# Reading a minibinder interface on ribonuclease 3

Let us begin with a leucine. It lay on a helix of our target, ribonuclease 3 from Granulicatella, between an acidic patch and a group of aromatic and polar side chains. Two helices of an 80-residue minibinder met over it.

The target sequence: MYSIEQFKEKIAKEFQIQFKNENYLKEALTHSSYANEHKDCKGIYNERIEFLGDAVLELFISNWLYRQMPTKKEGELTKLRAQIVCEESLSTLAKECELDKYLLLGKGERASKGHENPAVLCDVFEAFVGAIYLDQGFEGASQFLTQVIISKIKDGRFTLVGDFKTELQEYFQRNGNVNIRYELLKEEGPSHARYYTVQVHVNDKGYEIGEGKTKKAAEQLSARRTLEKLNVIS

The starting binder: GRRMVLRRRLLVAIAVNEAQKIFDENPEPTPEHLSLAAAFLAAANYQLEHLRESGDFDDELAGYADQVAELEAAVREAKQ

This is the structural model for those sequences.
């Protein structure tokens, strides 16, 4: 049995979220089946706040993809966004945030295992985003979404290969032909646990250094850090 | 349909308001501020273009389009 007070402690600790108006959080957690059985909800449930959260989430992801992948065409960005915000993805994120445990369901809906239903879980995740937005603005929603979505992108959950080597090549190539090479600075460790340190050079000028367990990973990080230093990506 | 139009209008309103807020709160915006504002304005323009194509473009949306143009100019000026 999970209480809203336990959830408030969890999100404060894990996501640094402290609701100023707790009614937003309660609304986000209230499924229509629960509101129908409980008159104290006064007919308030999460579908309107979910609608808002859907828009906020789309804007956040679109903004991030646009800034991180400046050379990708619109169609590619749309495909990547769909992967991140599809029902399967959002329902998984909802479970990872334990929203399935704190979601308020009516008796029939819970008996039908509504807390395991991907559509219901997707909806409560969006509702939760909507609640954070109403309480703390886009900045607060962005902080939360960065912690729970962007971290997973960087950990490789989605097939969003930010090919930063290609991005760097295209960035510099806008001003004419360019020579990019990656210098291996250090290779250490045993043959089954090698660690590589690499520096990218553009027209014989050295830029940022990257590290990784493969040469390719170190090269990608070197390129990424260079793009970040040049303010091409954030 | 009508739900899609309402969603696009909401996205426009949020994106324009957030772009405006960046400038309101940062009289001397950093490159990061300008990158973020530009992304919001691009998102707003994308939705406005779809609303024009569907024939759902009214005076409120025209006001947002004007505001987008003003903020885009501000981004360009701040980069100089």

That leucine was target Leu59. Every complex we will discuss was modeled, and every binding outcome was predicted from those models rather than measured. Each variant carried one mutation and was compared with the best design so far, which I will call the reference.

## A39G

Binder Ala39, on helix 2, rested against target Tyr66 and Arg67, and A39G removed its methyl group. Computed binding went up sharply, and this variant became the reference.

The glycine only grazed target Asn63, Tyr66 and Arg67, and the gains appeared elsewhere. Binder Leu36 made a backbone hydrogen bond to target Asn63, binder Phe40 packed against that same asparagine, and binder Arg7 reached target Phe51. Losing the methyl probably let helix 2 settle closer.

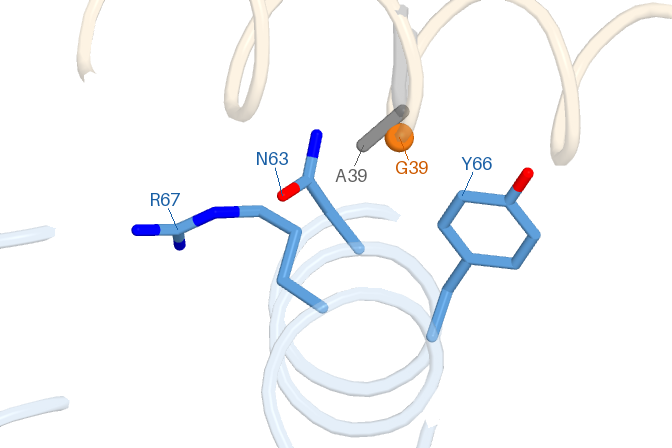
A39G is shown with the old side chain in gray, the new residue in orange, and target Asn63, Tyr66 and Arg67 in blue. Throughout, dashed lines are the polar contacts of just the one model drawn; the text follows the consensus of the predictions, so the two can differ.

## A38G

Next door, A38G made the same change at binder Ala38, which just brushed target Tyr66. Predicted affinity was essentially unchanged, and the reference stayed. Glycine brushed the same ring, suggesting that this methyl neither supported nor obstructed the interface.

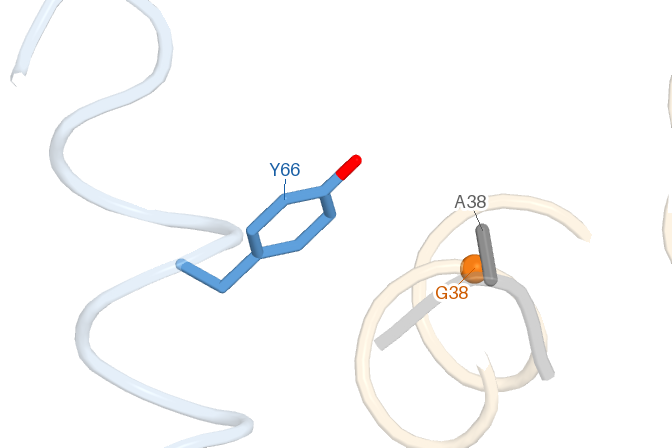
A38G is shown beside target Tyr66.

## L36K

Besides its backbone bond to target Asn63, binder Leu36 leaned on target Arg67. L36K put a lysine there. The calculation disfavored it, and leucine was retained. The backbone bond survived but the packing went, perhaps because a positive side chain made a poor neighbor for arginine.

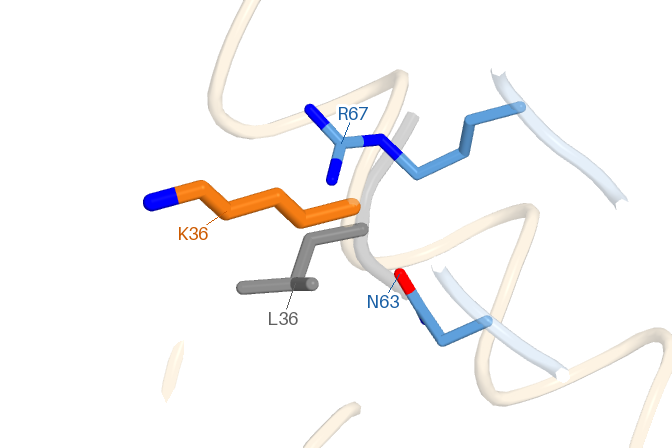
L36K appears with target Asn63 and Arg67.

## G39Y

Binder Gly39 lay lightly against target Asn63, Tyr66 and Arg67, and G39Y gave it a large aromatic side chain. This mutation was expected to hurt, so glycine stayed.

The tyrosine packed against target Leu59, Ser62 and Asn63 and hydrogen-bonded to the backbone of Leu59 and Asn63. Binder Ile14 and Glu18 gained contacts too. However, binder Ala15 and Phe40 came off Leu59, and binder Leu36 lost its backbone bond. The ring seems to have made its contacts at the expense of a better overall fit.

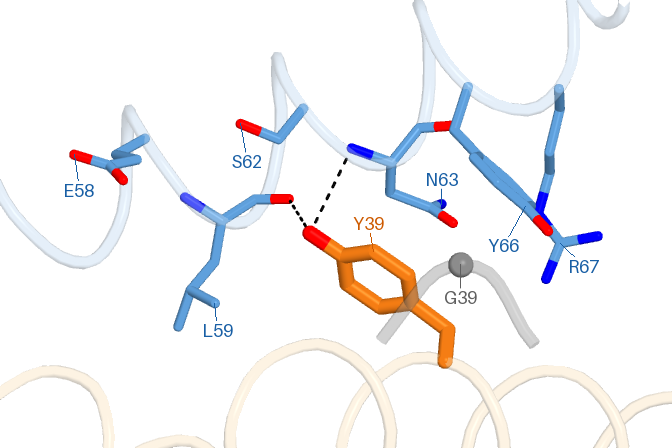
G39Y is drawn among target Glu58, Leu59, Ser62, Asn63, Tyr66 and Arg67.

## R7K

Over on helix 1, binder Arg7 formed salt bridges with target Asp54 and Glu58 and touched target Phe51. R7K kept the charge and changed its shape. Predicted affinity was higher, making this variant the new reference.

Lysine preserved the salt bridges and the Phe51 contact while also packing against target Asp54, Ala55 and Glu58. Its compact tip may have fitted the acidic patch more snugly than arginine's broad guanidinium group.

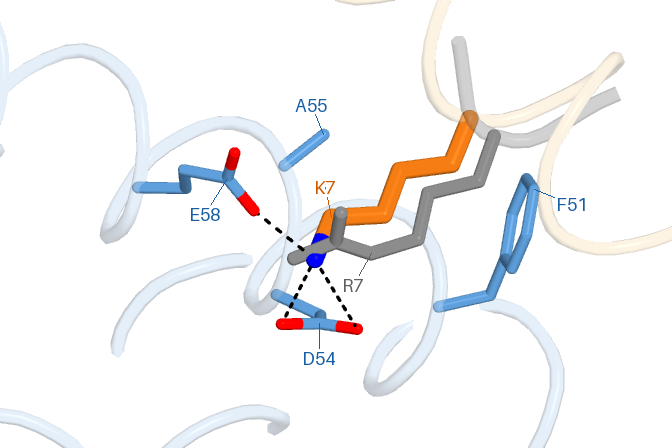
R7K is shown with target Phe51, Asp54, Ala55 and Glu58.

## L36S

L36S placed a small, polar serine at binder Leu36, which still contacted target Asn63 and Arg67. Computed binding fell steeply, and the mutation was dropped. As with lysine, only the backbone bond to Asn63 remained. Serine offered less bulk than lysine and is a poorer helix former, either of which might explain the larger penalty.

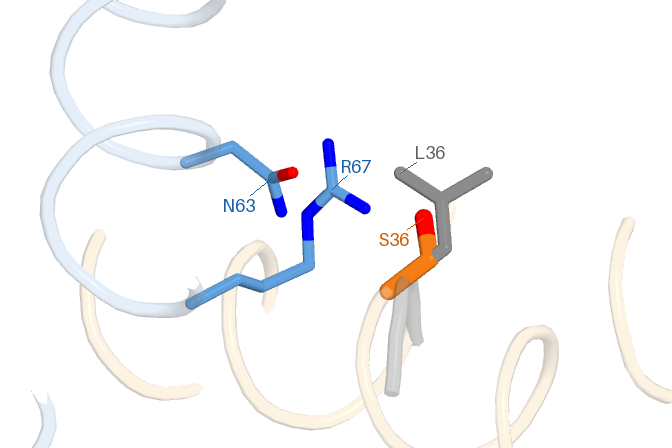
L36S appears beside target Asn63 and Arg67.

## L10D

Binder Leu10, on helix 1, sat against target Phe51, Leu52 and Ala55. L10D substituted a similarly branched but negatively charged side chain. The calculation strongly disfavored it, and the reference held.

No reliable binding arrangement emerged, so we cannot inspect new contacts. The likely problem was the cost of stripping water from a carboxylate to set it on a nonpolar patch.

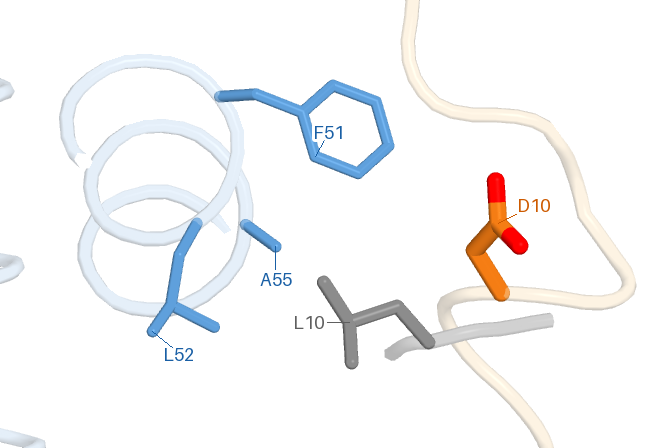
L10D is drawn with target Phe51, Leu52 and Ala55.

## A15V

Further along helix 1, binder Ala15 touched target Leu59, and A15V enlarged it to valine. Predicted affinity was far lower, so alanine remained. The variant could not be placed on the target with confidence. Although valine is hydrophobic like the leucine it faced, there was plausibly no room for a branch so near the backbone.

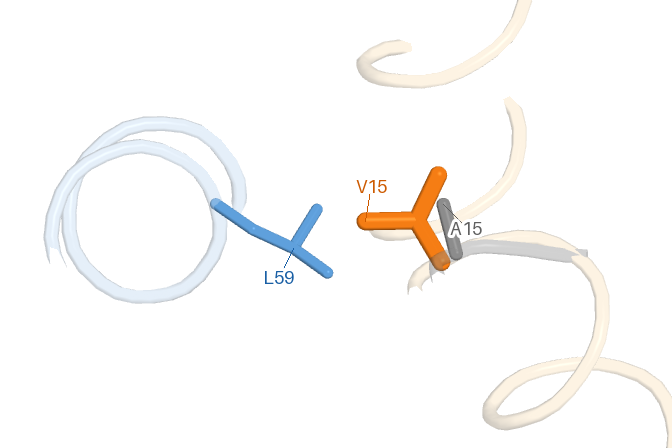
A15V is shown near target Leu59, with the variant laid onto the earlier design's pose.

## A15T

A15T replaced the same binder alanine, facing target Leu59, with threonine, which carries a hydroxyl. It too was expected to hurt badly and was set aside. Again the binder's placement was uncertain. Threonine and valine share a shape but differ in polarity, which points to size or branching as the common trouble.

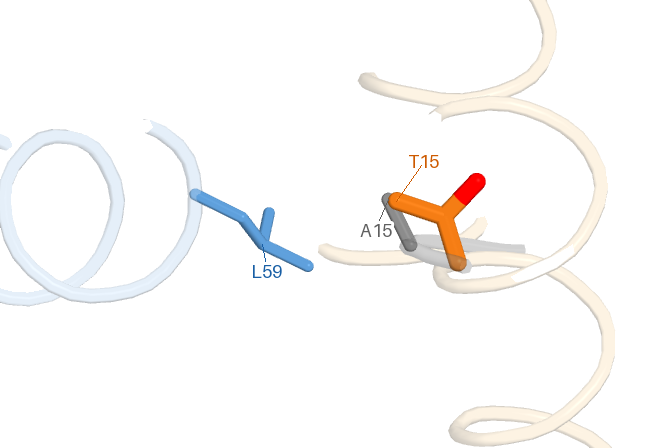
A15T appears with target Leu59.

## F40A

From helix 2, binder Phe40 spanned target Leu59, Asn63 and Phe138. F40A cut it back to a methyl group. Down went computed binding, by a wide margin, and phenylalanine was kept.

Alanine scarcely reached Leu59 and Asn63 and missed Phe138, while binder Lys7 lost its packing against target Glu58. The ring had presumably anchored helix 2 by covering this hydrophobic surface.

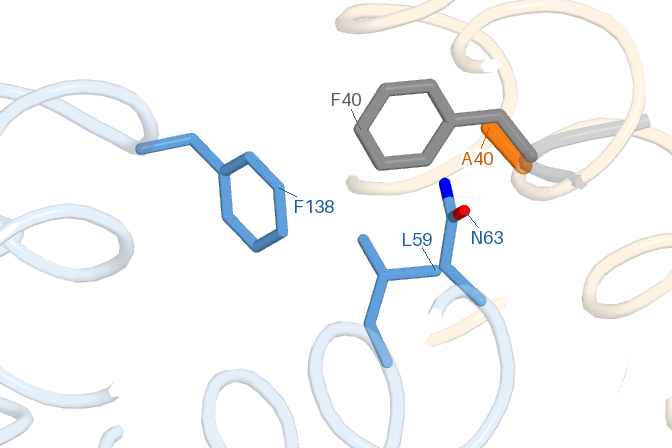
F40A is shown with target Leu59, Asn63 and Phe138.

## E18A

Binder Glu18, on helix 1, lay against target Phe138, and E18A removed both its charge and most of its length. The result was a much lower predicted affinity, leaving the reference in place.

Alanine made no lasting contact with the target, and binder Lys7 no longer packed against target Asp54 or Glu58. Glutamate's methylene groups can rest on an aromatic ring, and that support may have steadied the whole helix.

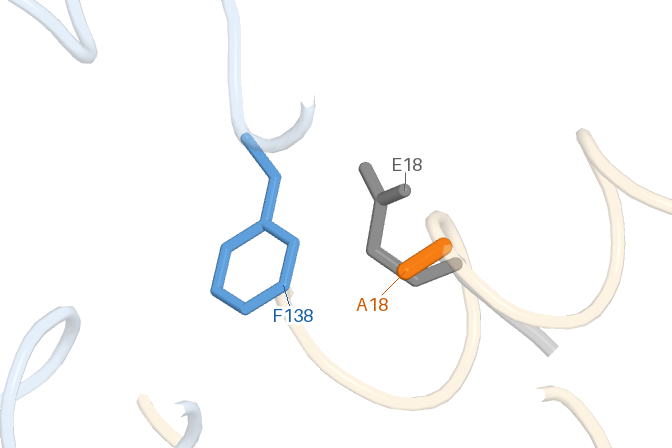
E18A is drawn beside target Phe138.

## L11I

Binder Leu11, on helix 1, nestled against target Ala55, Glu58 and Leu59. L11I moved its branch one carbon nearer the backbone. The calculation favored this mutation, and it joined the reference.

Isoleucine touched the same residues, while binder Ser35 lost a hydrogen bond to target Arg67. A subtly better fit is possible, but the contacts did not explain the gain.

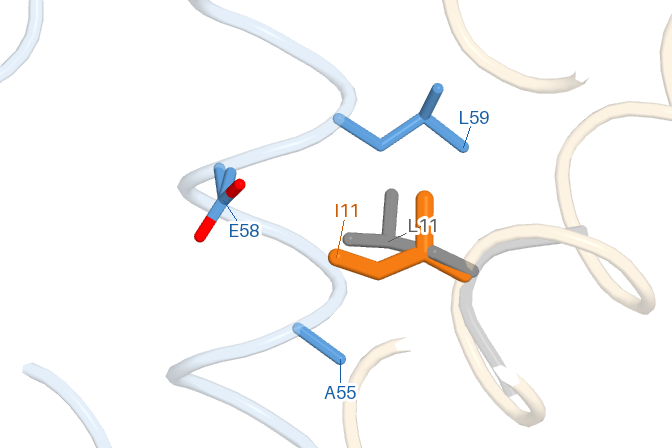
L11I appears with target Ala55, Glu58 and Leu59.

## A42R

On helix 2, binder Ala42 rested on target Tyr66, and A42R introduced a long, positive side chain. Computed binding went down, so alanine stayed. Arginine kept the Tyr66 contact without finding a new partner. It may have paid for restraining a flexible, charged chain with nothing in return.

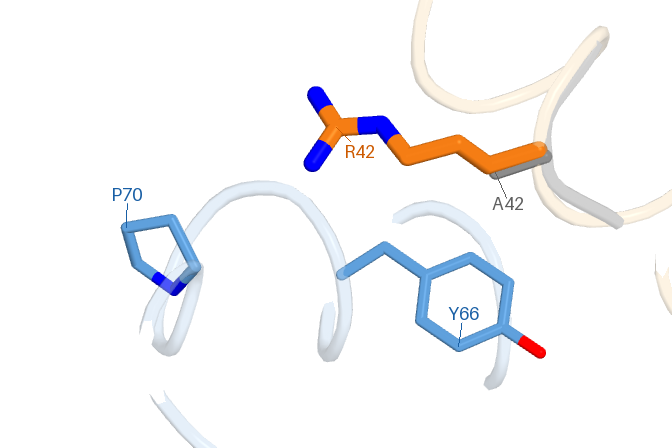
A42R is shown near target Tyr66 and Pro70.

## I14L

By now binder Ile14, on helix 1, contacted target Leu59 and Tyr133. I14L exchanged it for its isomer. Predicted affinity hardly moved, and isoleucine was retained.

Leucine kept Tyr133 and traded Leu59 for target Ala55 and Val56, while binder Tyr46 gained a hydrogen bond to target Thr78. This hydrophobic surface apparently accepted either shape.

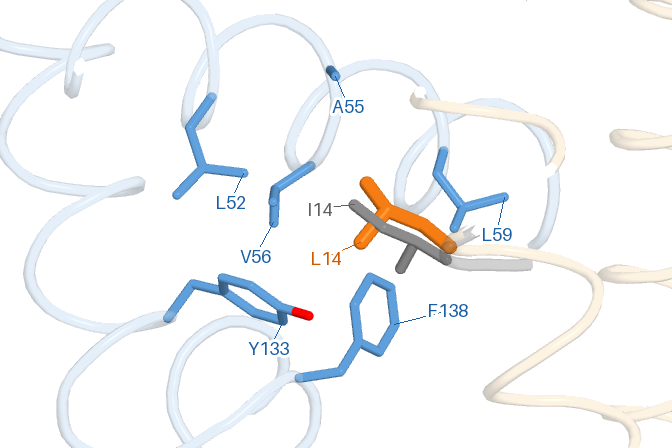
I14L is drawn among target Leu52, Ala55, Val56, Leu59, Tyr133 and Phe138.

## L36H

In this reference, binder Leu36 kept its backbone bond to target Asn63 but no longer packed against target Arg67. L36H put an imidazole ring there. The mutation was expected neither to help nor to hurt, and it was not carried forward.

Histidine held the backbone bond and lay against Arg67, and the bond from binder Tyr46 to target Thr78 appeared again. Taken with lysine and serine, this suggested that the position suited a fairly bulky, mostly uncharged side chain.

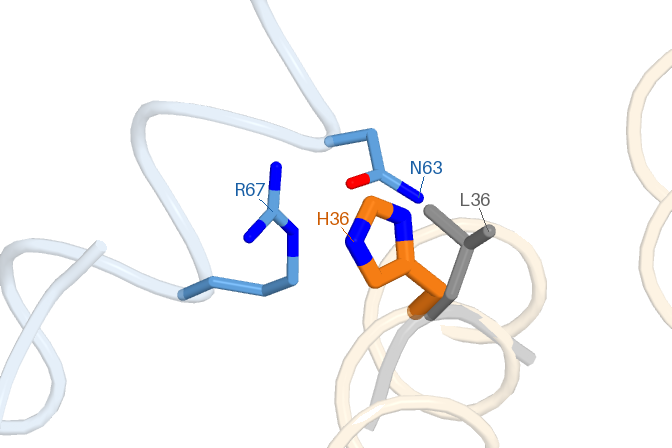
L36H appears with target Asn63 and Arg67.

## E18D

E18D shortened binder Glu18, still against target Phe138, by one methylene while keeping its charge. Predicted affinity was lower, and glutamate stayed.

Aspartate still touched Phe138, and binder Tyr46 bonded to target Thr78, so the contacts alone did not account for the loss. Together with the heavier penalty for alanine, it hinted that reach mattered here.

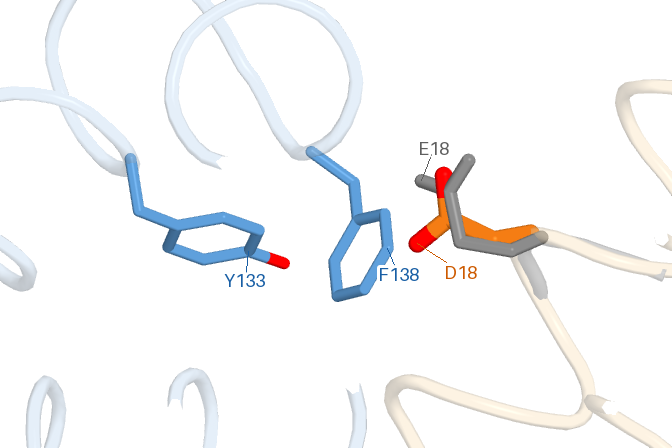
E18D is shown with target Tyr133 and Phe138.

## The resulting design and what the target asked for

The best design combined A39G, R7K and L11I. Its predicted binding was far better than that of the start, and its interface was modeled with confidence.

Its sequence: GRRMVLKRRLIVAIAVNEAQKIFDENPEPTPEHLSLAAGFLAAANYQLEHLRESGDFDDELAGYADQVAELEAAVREAKQ

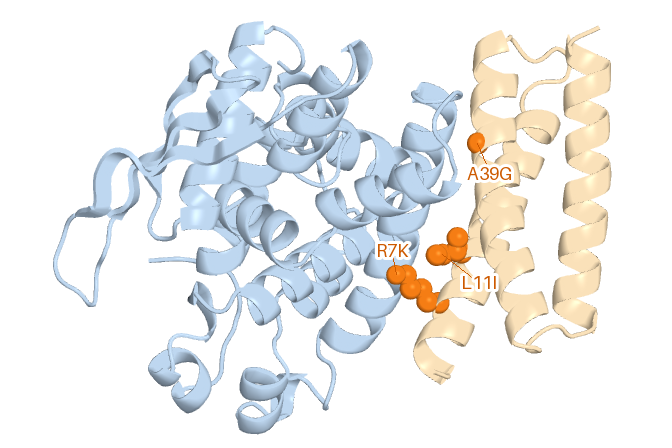
The whole final complex is shown with the target in pale blue, the binder in pale orange, and the A39G, R7K and L11I changes as orange spheres.

What should we take away? On binder helix 1, the predictions favored lysine over arginine at position 7, facing target Asp54 and Glu58. They favored hydrophobic side chains along the target surface from Phe51 to Leu59: leucine at binder position 10, isoleucine at 11, and either at 14. Position 15 did best as a small alanine, and position 18 as a full-length glutamate against target Phe138.

On binder helix 2, they favored glycine at 39 beside a phenylalanine at 40 that covered target Leu59 and Phe138. Leucine or histidine suited position 36, with its backbone bond to target Asn63, and alanine suited 42, against target Tyr66.

The predictions argued against aspartate at binder position 10, branching at 15, shortening at 18 or 40, lysine or serine at 36, added bulk at 39, and arginine at 42. Overall, they favored two closely seated helices over Leu59, with a positive charge placed where the target's acids could pair with it.